# Recognising a helix and loop on a response regulator receiver domain

A leucine juts out near the start of a helix, with a cluster of glutamates farther along and a proline-bearing loop alongside. It marks the binding site considered here, on a response regulator receiver domain-containing protein from *Pelagibacterium luteolum*.

Target sequence: MIRVLYVEDESLLAISVEEVMESEGYRVQLAHDGDEGLELASSFNPQIIVTDYMMPRLDGLSMVRKLREAGVTVPVIVTTAVPEESLSPELQEQYDIYLGKPFTDAEIIDALRRFNVTV

Starting binder, a 93-residue miniprotein: GILDRVIELLKKMANEGVDPGEAEEVLDLLQEFYEYVKVEMPDHPKQKFWLVMKNMQKSILRNIVKDPDPASRKKRLEKLTRIVELLKEQIEQ

Modelled complex:
Amino acid sequence: MIRVLYVEDESLLAISVEEVMESEGYRVQLAHDGDEGLELASSFNPQIIVTDYMMPRLDGLSMVRKLREAGVTVPVIVTTAVPEESLSPELQEQYDIYLGKPFTDAEIIDALRRFNVTV
Amino acid sequence: GILDRVIELLKKMANEGVDPGEAEEVLDLLQEFYEYVKVEMPDHPKQKFWLVMKNMQKSILRNIVKDPDPASRKKRLEKLTRIVELLKEQIEQ
Repeated sequence: MIRVLYVEDESLLAISVEEVMESEGYRVQLAHDGDEGLELASSFNPQIIVTDYMMPRLDGLSMVRKLREAGVTVPVIVTTAVPEESLSPELQEQYDIYLGKPFTDAEIIDALRRFNVTV
Repeated sequence: GILDRVIELLKKMANEGVDPGEAEEVLDLLQEFYEYVKVEMPDHPKQKFWLVMKNMQKSILRNIVKDPDPASRKKRLEKLTRIVELLKEQIEQ
């Protein structure tokens, strides 16, 4: 199963999207903030990261930057209600796919399928 | 209300096994909840989010019903129950 680290601080969305991804055959690890995401990235060794942007303490794109500095190069989907055009070019370099909130189950699965990841 | 009945049916199926009639009733109730949010909360800032979440819950239940493993179905019904409980909390807050 393809390993997905899902970083989301809103519990309803986090658990719902986790179940959708697991139903499609992904192995999912939830992290509820950016610091937990950093910790779990090393132990879970994800093949894809899906992260919210606006989270308290460590935001999702700052988390990705830190992972990149540590040599982690896996594909990243950012999920956010912040319009993509409002994100600086520097921030846009941190993710591979933008997924605007709110999104459907089909949209997150379609985003995941766009990456060529092998088990 | 609508979500209380959904929770009741999901818990029953988790403990007693999936019944097709009860699964169909949950789907009908989630559709009724969709109409409730659309009609009764037209200007609520989270209306679109809740409509999307309701559709996710319907998709999740359909996938649970297809799962051939009883232990897996029970665990996933318990998770879906928690999802609906959290949705109810957000709507009622």

That leucine, the target's L12, began surrounded by the binder's F49 and M53 from helix 3 and L86, L87 and Q90 from helix 4. The binder's K79 and R76 met the acidic cluster of E18, E19 and E22, while its M56 reached toward the target's F103, T104 and D105.

All structures here were computed rather than measured, and each change in binding reflects how a predictive model rated that variant's interface. Every candidate carried one or more binder mutations and was compared with the template, the best design up to that point.

## The loop and the acidic end of the helix

The first candidate, V52Y, was predicted to bind far more weakly than the starting design. V52, on helix 3, had only grazed the target's loop at P102, F103 and T104, and with tyrosine there the binder could not be placed reliably. The large ring may have needed more room than the loop allowed.

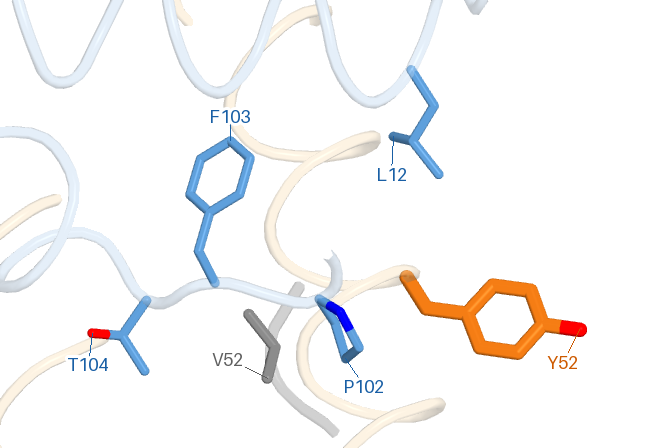
V52Y overlaid on the template's pose near the target's L12 and P102 to T104, with the old side chain gray, the new one orange and target residues blue. Only one of the repeated predictions is pictured each time, with dashes for its possible hydrogen bonds; the description keeps to bonds found in a majority of the models.

The combination of N63T, R76K and K79Y also scored far below the template, and it yielded no dependable complex. N63 had rested against the target's S23, R76 had formed a salt bridge with E19 and a hydrogen bond with S23, and K79 had paired with E18, E19 and E22. Tyrosine removed a positive charge facing that acidic cluster, a plausible cost, although the mutations' separate effects were not resolved.

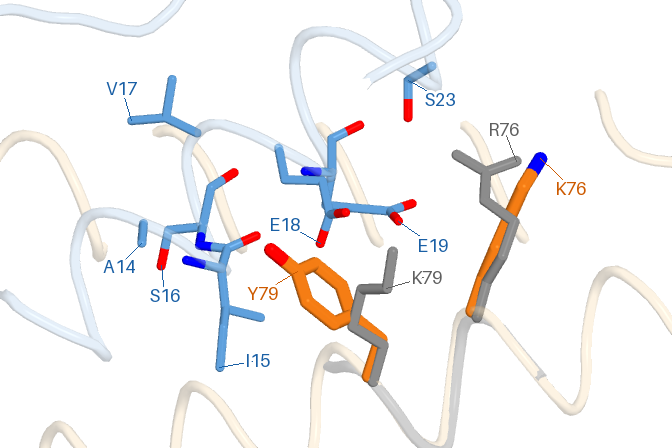
K79Y and R76K overlaid on the template's pose beside the target's I15, E18, E19 and S23.

With N63T alone, the modelled interface deteriorated sharply, again leaving the binding mode uncertain. This mutation could therefore have accounted for the previous result by itself. Threonine branches next to the backbone and is a modest helix former, but the light contact between N63 and the target's S23 did not explain so large an effect.

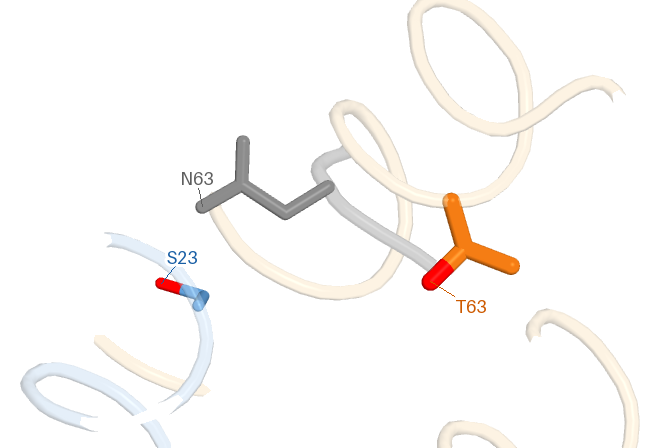
N63T next to the target's S23.

## The leucine patch and its surroundings

Q90V, near the end of helix 4, was predicted to diminish binding. The glutamine had hydrogen-bonded to the target's E10 while lying against L12, whereas the shorter, nonpolar valine made no lasting contact. The binder's W50 and V52 picked up contacts with L12 and P102, respectively, but others with T104, S23 and I15 disappeared. Reach and polarity both seemed useful at this position.

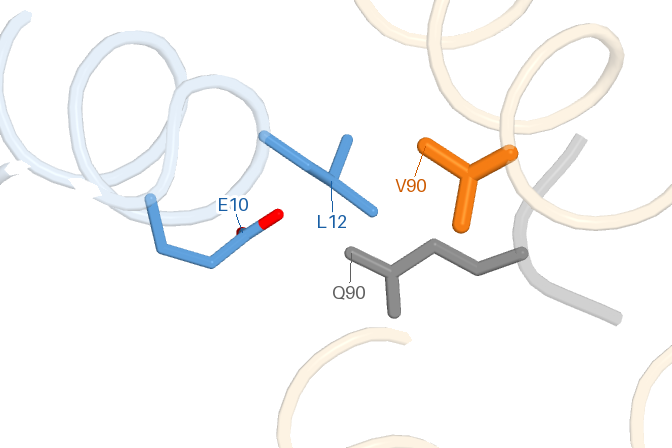
Q90V beside the target's E10 and L12.

The M53R candidate scored below the template. Methionine had covered the target's L12 from helix 3, and arginine instead formed a salt bridge with E10 and touched L13. The binder's F49 also left L12 and L13 for K101 and P102. The new ion pair probably did not repay the loss of nonpolar cover over the leucine.

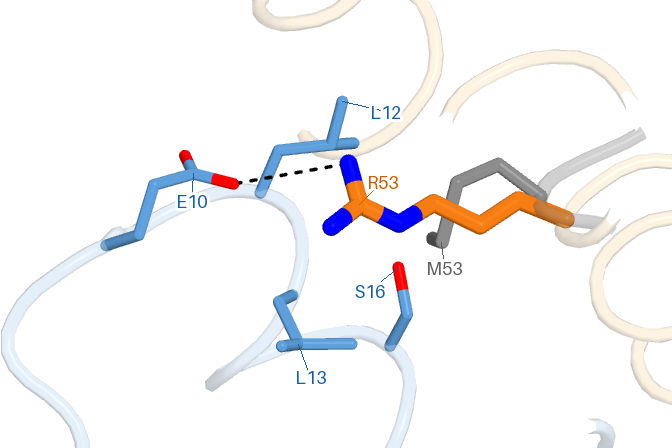
M53R among the target's E10, L12, L13 and S16.

I83L, on helix 4, was predicted to bind much worse. Leucine kept the isoleucine's contacts with the target's I15 and S16 and added L12; elsewhere, V52 met P102 and N63 left S23. These contacts offered no clear reason for the decline, though the different branching may have altered how the helices fitted together.

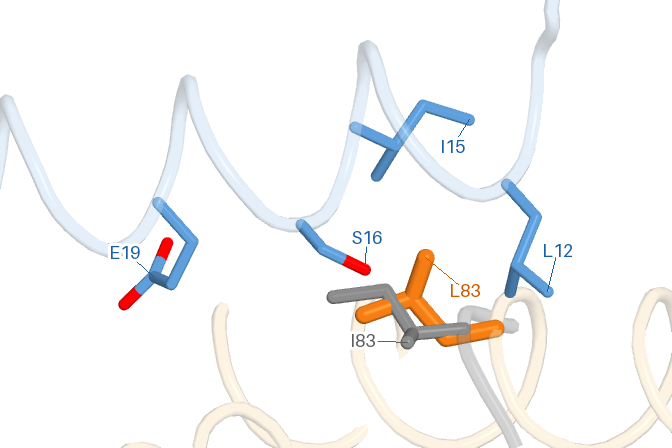
I83L facing the target's L12, I15, S16 and E19.

Together, M53Q, S59G and K79R scored far below the template and produced no trustworthy arrangement of the two proteins. Glutamine put a polar group where M53 had covered the target's L12, glycine removed the hydroxyl bonded to D105 and could have loosened helix 3, and arginine reshaped the charge facing the glutamates. Any of them might have contributed.

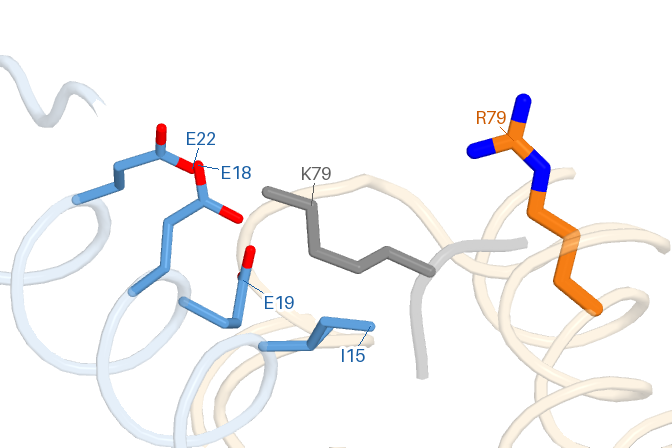
K79R overlaid on the template's pose near the target's I15, E18, E19 and E22.

## Between the aspartate and the loop

M56R, in the middle of helix 3, was predicted to boost binding. Methionine had lain against the target's V17, F103, T104 and D105. Arginine ran along S16 and V20, formed a salt bridge with D105 and donated a hydrogen bond to the backbone of F103. A long chain with a charged tip appeared to suit this spot, where nonpolar surface adjoins hydrogen-bond acceptors.

The binder's V52 also settled against P102, while the S59 bond to D105 and the N63 contact with S23 were lost, so neither of those was indispensable. This candidate became the template.

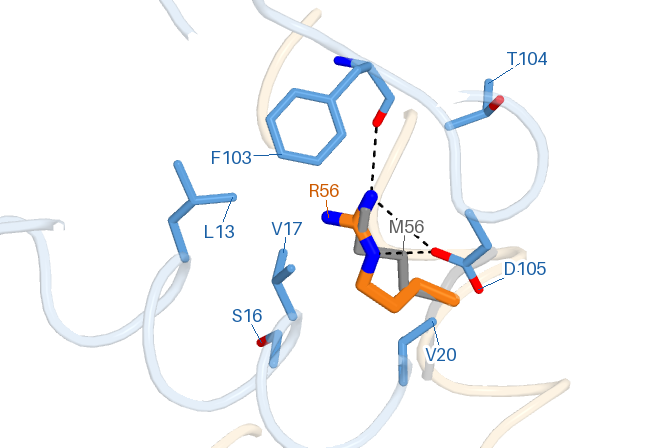
M56R with the target's S16, V17, V20, F103, T104 and D105.

On that background, Q90A was predicted to weaken binding greatly, and no reliable docking emerged. Like valine, alanine could not supply the glutamine's hydrogen bond to the target's E10, and it offered still less surface to L12. Both results were consistent with a need for a longer side chain here.

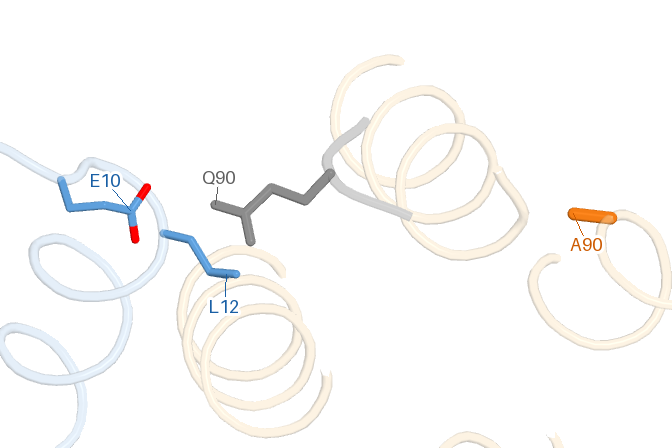
Q90A overlaid on the template's pose near the target's E10 and L12.

With F49Y, the modelled interface improved. Phenylalanine had contacted the target's L12 and L13, whereas tyrosine lay against K101 and P102, and the neighbouring binder residue K48 reached P102 as well. Aromatic rings often pack well on proline, and the hydroxyl may have favoured this more polar setting. The new template carried both F49Y and M56R.

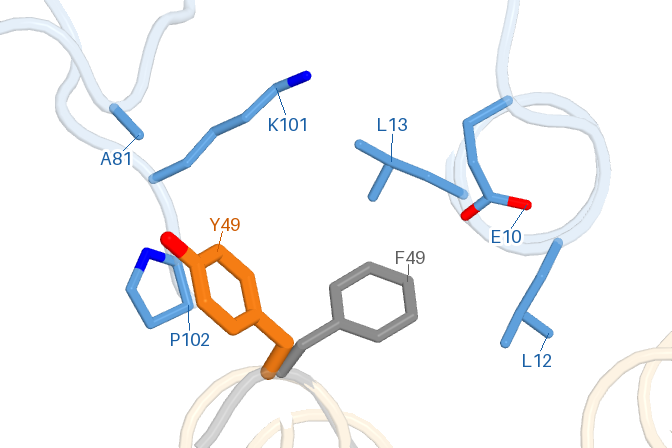
F49Y amid the target's E10, L12, L13, K101 and P102.

A candidate combining K48Q, Y49E and R76S was predicted to bind far more weakly. Q48 and E49 only brushed the target's P102, and S76 scarcely reached E19, giving up the arginine's salt bridge and its hydrogen bond to S23. The binder's I60 also lost V20. Both ends of the interface had thinned, and the shift toward negative charge probably suited the acidic target poorly, but no single mutation could be blamed.

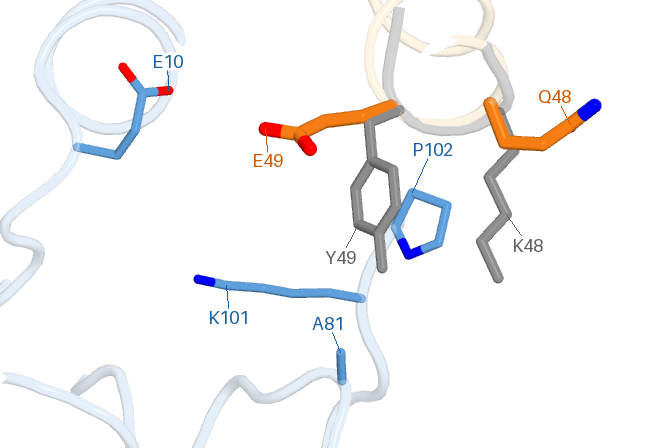
Y49E and K48Q near the target's E10, K101 and P102.

R56I, K79I and R82M, made together, scored far below the template. I56 still touched the target's S16 and V20 but could not bond to D105 or the F103 backbone, and I79 lost the salt bridges to the glutamates. M82 made firmer contact with I15, and a few contacts formed elsewhere, including the S59 bond to D105, while K48 and Y49 left P102 and I60 left V20. Added nonpolar surface apparently could not replace the charge pairing, although the individual costs remained unknown.

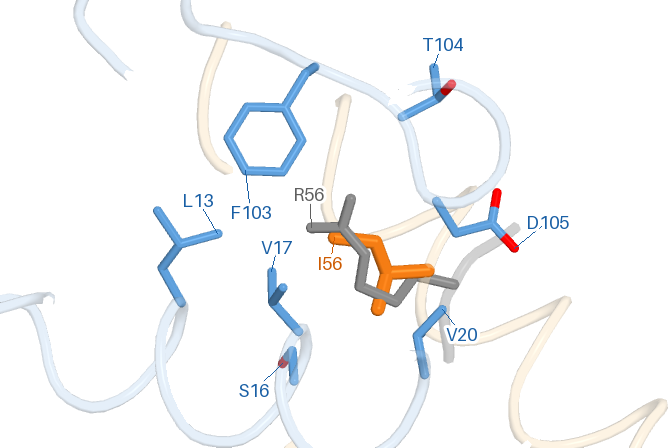
R56I with the target's S16, V20, F103 and D105.

## The facing surfaces of helices 3 and 4

V52I left predicted binding essentially unchanged, and the template was kept. Valine had touched the target's P102, and isoleucine extended that contact to F103 and T104. The loop seemed to accommodate one extra carbon where it had not accommodated a tyrosine ring, yet broader contact brought no clear benefit.

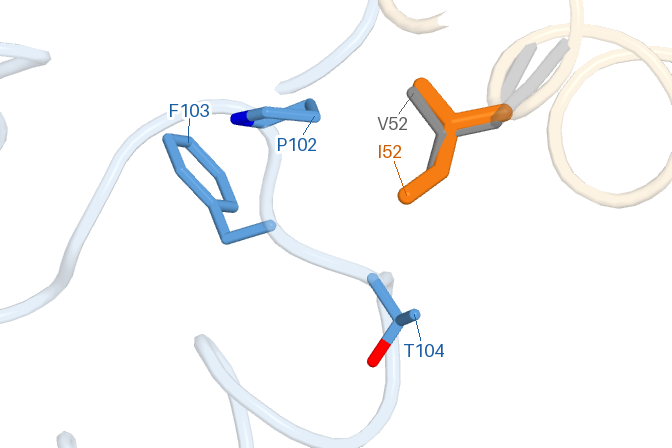
V52I against the target's P102, F103 and T104.

I83D caused the modelled interface to deteriorate severely, leaving no credible pose. It replaced the nonpolar side chain on the target's I15 and S16 with a carboxylate, which would be costly to bury and would sit near an already acidic surface. Since leucine had also fared badly, this position probably depended on shape as well as hydrophobicity.

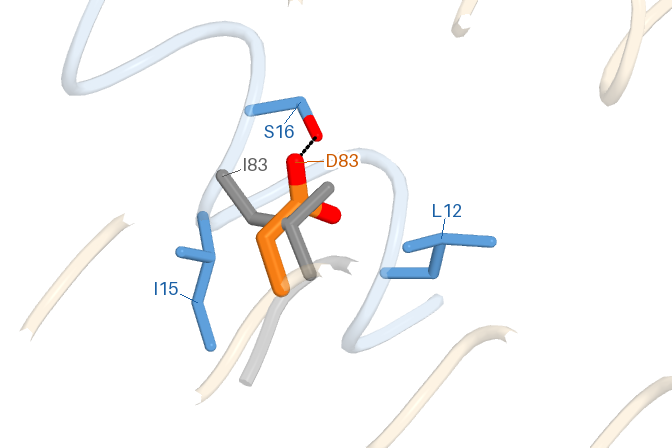
I83D near the target's L12, I15 and S16.

The candidate bearing Q47F, V52I and Q57I was predicted to bind more tightly. I52 again spanned the target's P102 to T104, but positions 47 and 57 made no persistent target contact before or after mutation. The binder's Y49 left K101, touched L12 and hydrogen-bonded to E10, while Q90 lost its own bond to E10 and M53 gained contact with S16.

Because V52I alone had been neutral, the gain presumably required Q47F, Q57I or both, perhaps through an effect on how helix 3 sat. All three mutations passed into the template.

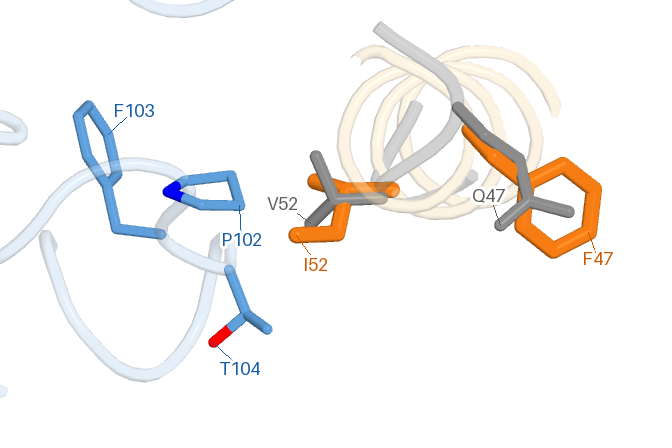
V52I and Q47F, shown with the target's P102, F103 and T104.

M53L, I83H and Q90F in combination were predicted to bind much worse, and the binder's position became uncertain. M53 had covered the target's L12 and S16, I83 had lain on I15 and S16, and Q90 by now only skimmed E10 and L12. Histidine's polar ring was a plausible misfit, given the other results at position 83, but its effect could not be separated from the rest.

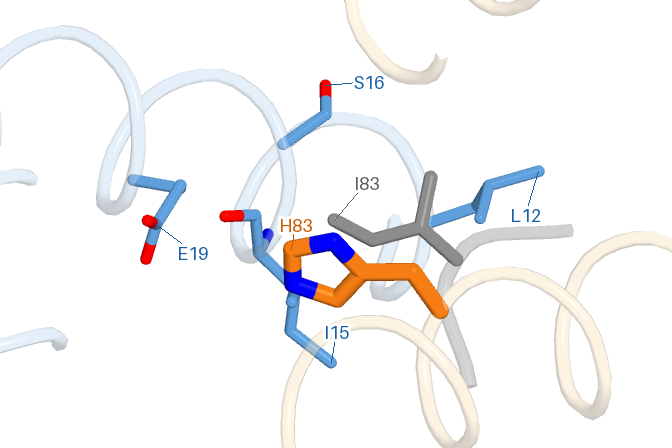
I83H near the target's L12, I15, S16 and E19.

## The assembled interface

The best design carried Q47F, F49Y, V52I, M56R and Q57I. It scored far above the starting binder, and its interface was predicted with confidence.

Final sequence: GILDRVIELLKKMANEGVDPGEAEEVLDLLQEFYEYVKVEMPDHPKFKYWLIMKNRIKSILRNIVKDPDPASRKKRLEKLTRIVELLKEQIEQ

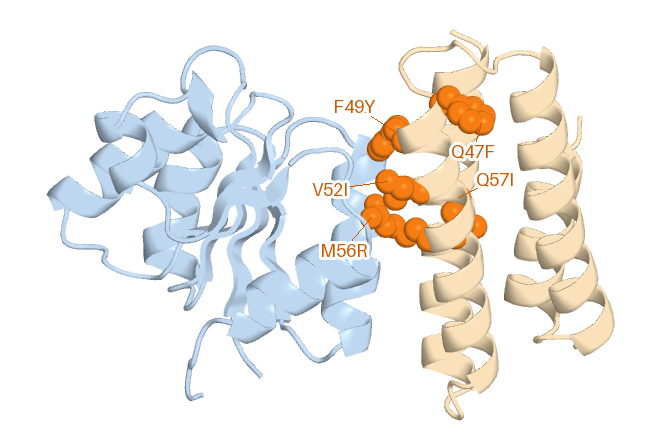
The final complex, with the target pale blue, the binder pale orange and the side chains that differ from the start as orange spheres.

The predictions favoured a nonpolar centre bordered by positive charges. The binder's M53, L86 and L87 covered the target's L12, I60 lay on E19 and V20, and I83 met I15 and S16, where even leucine was a poor substitute. Arginine at binder position 56 served D105, S16 and the F103 backbone. K79 and R76 paired with the glutamate cluster, though neither was tested alone. At the loop, the models preferred tyrosine at 49, able to reach both P102 and E10, and a compact valine or isoleucine at 52. F47 and I57 were supported only as part of a combination.

The computed results argued against tyrosine at 52, arginine at 53, threonine at 63, aspartate at 83 and small nonpolar residues at 90, and against combinations that stripped positive charge from the interface. For this target, side chains matched in shape and charge to their surroundings were favoured over those that simply touched more of it.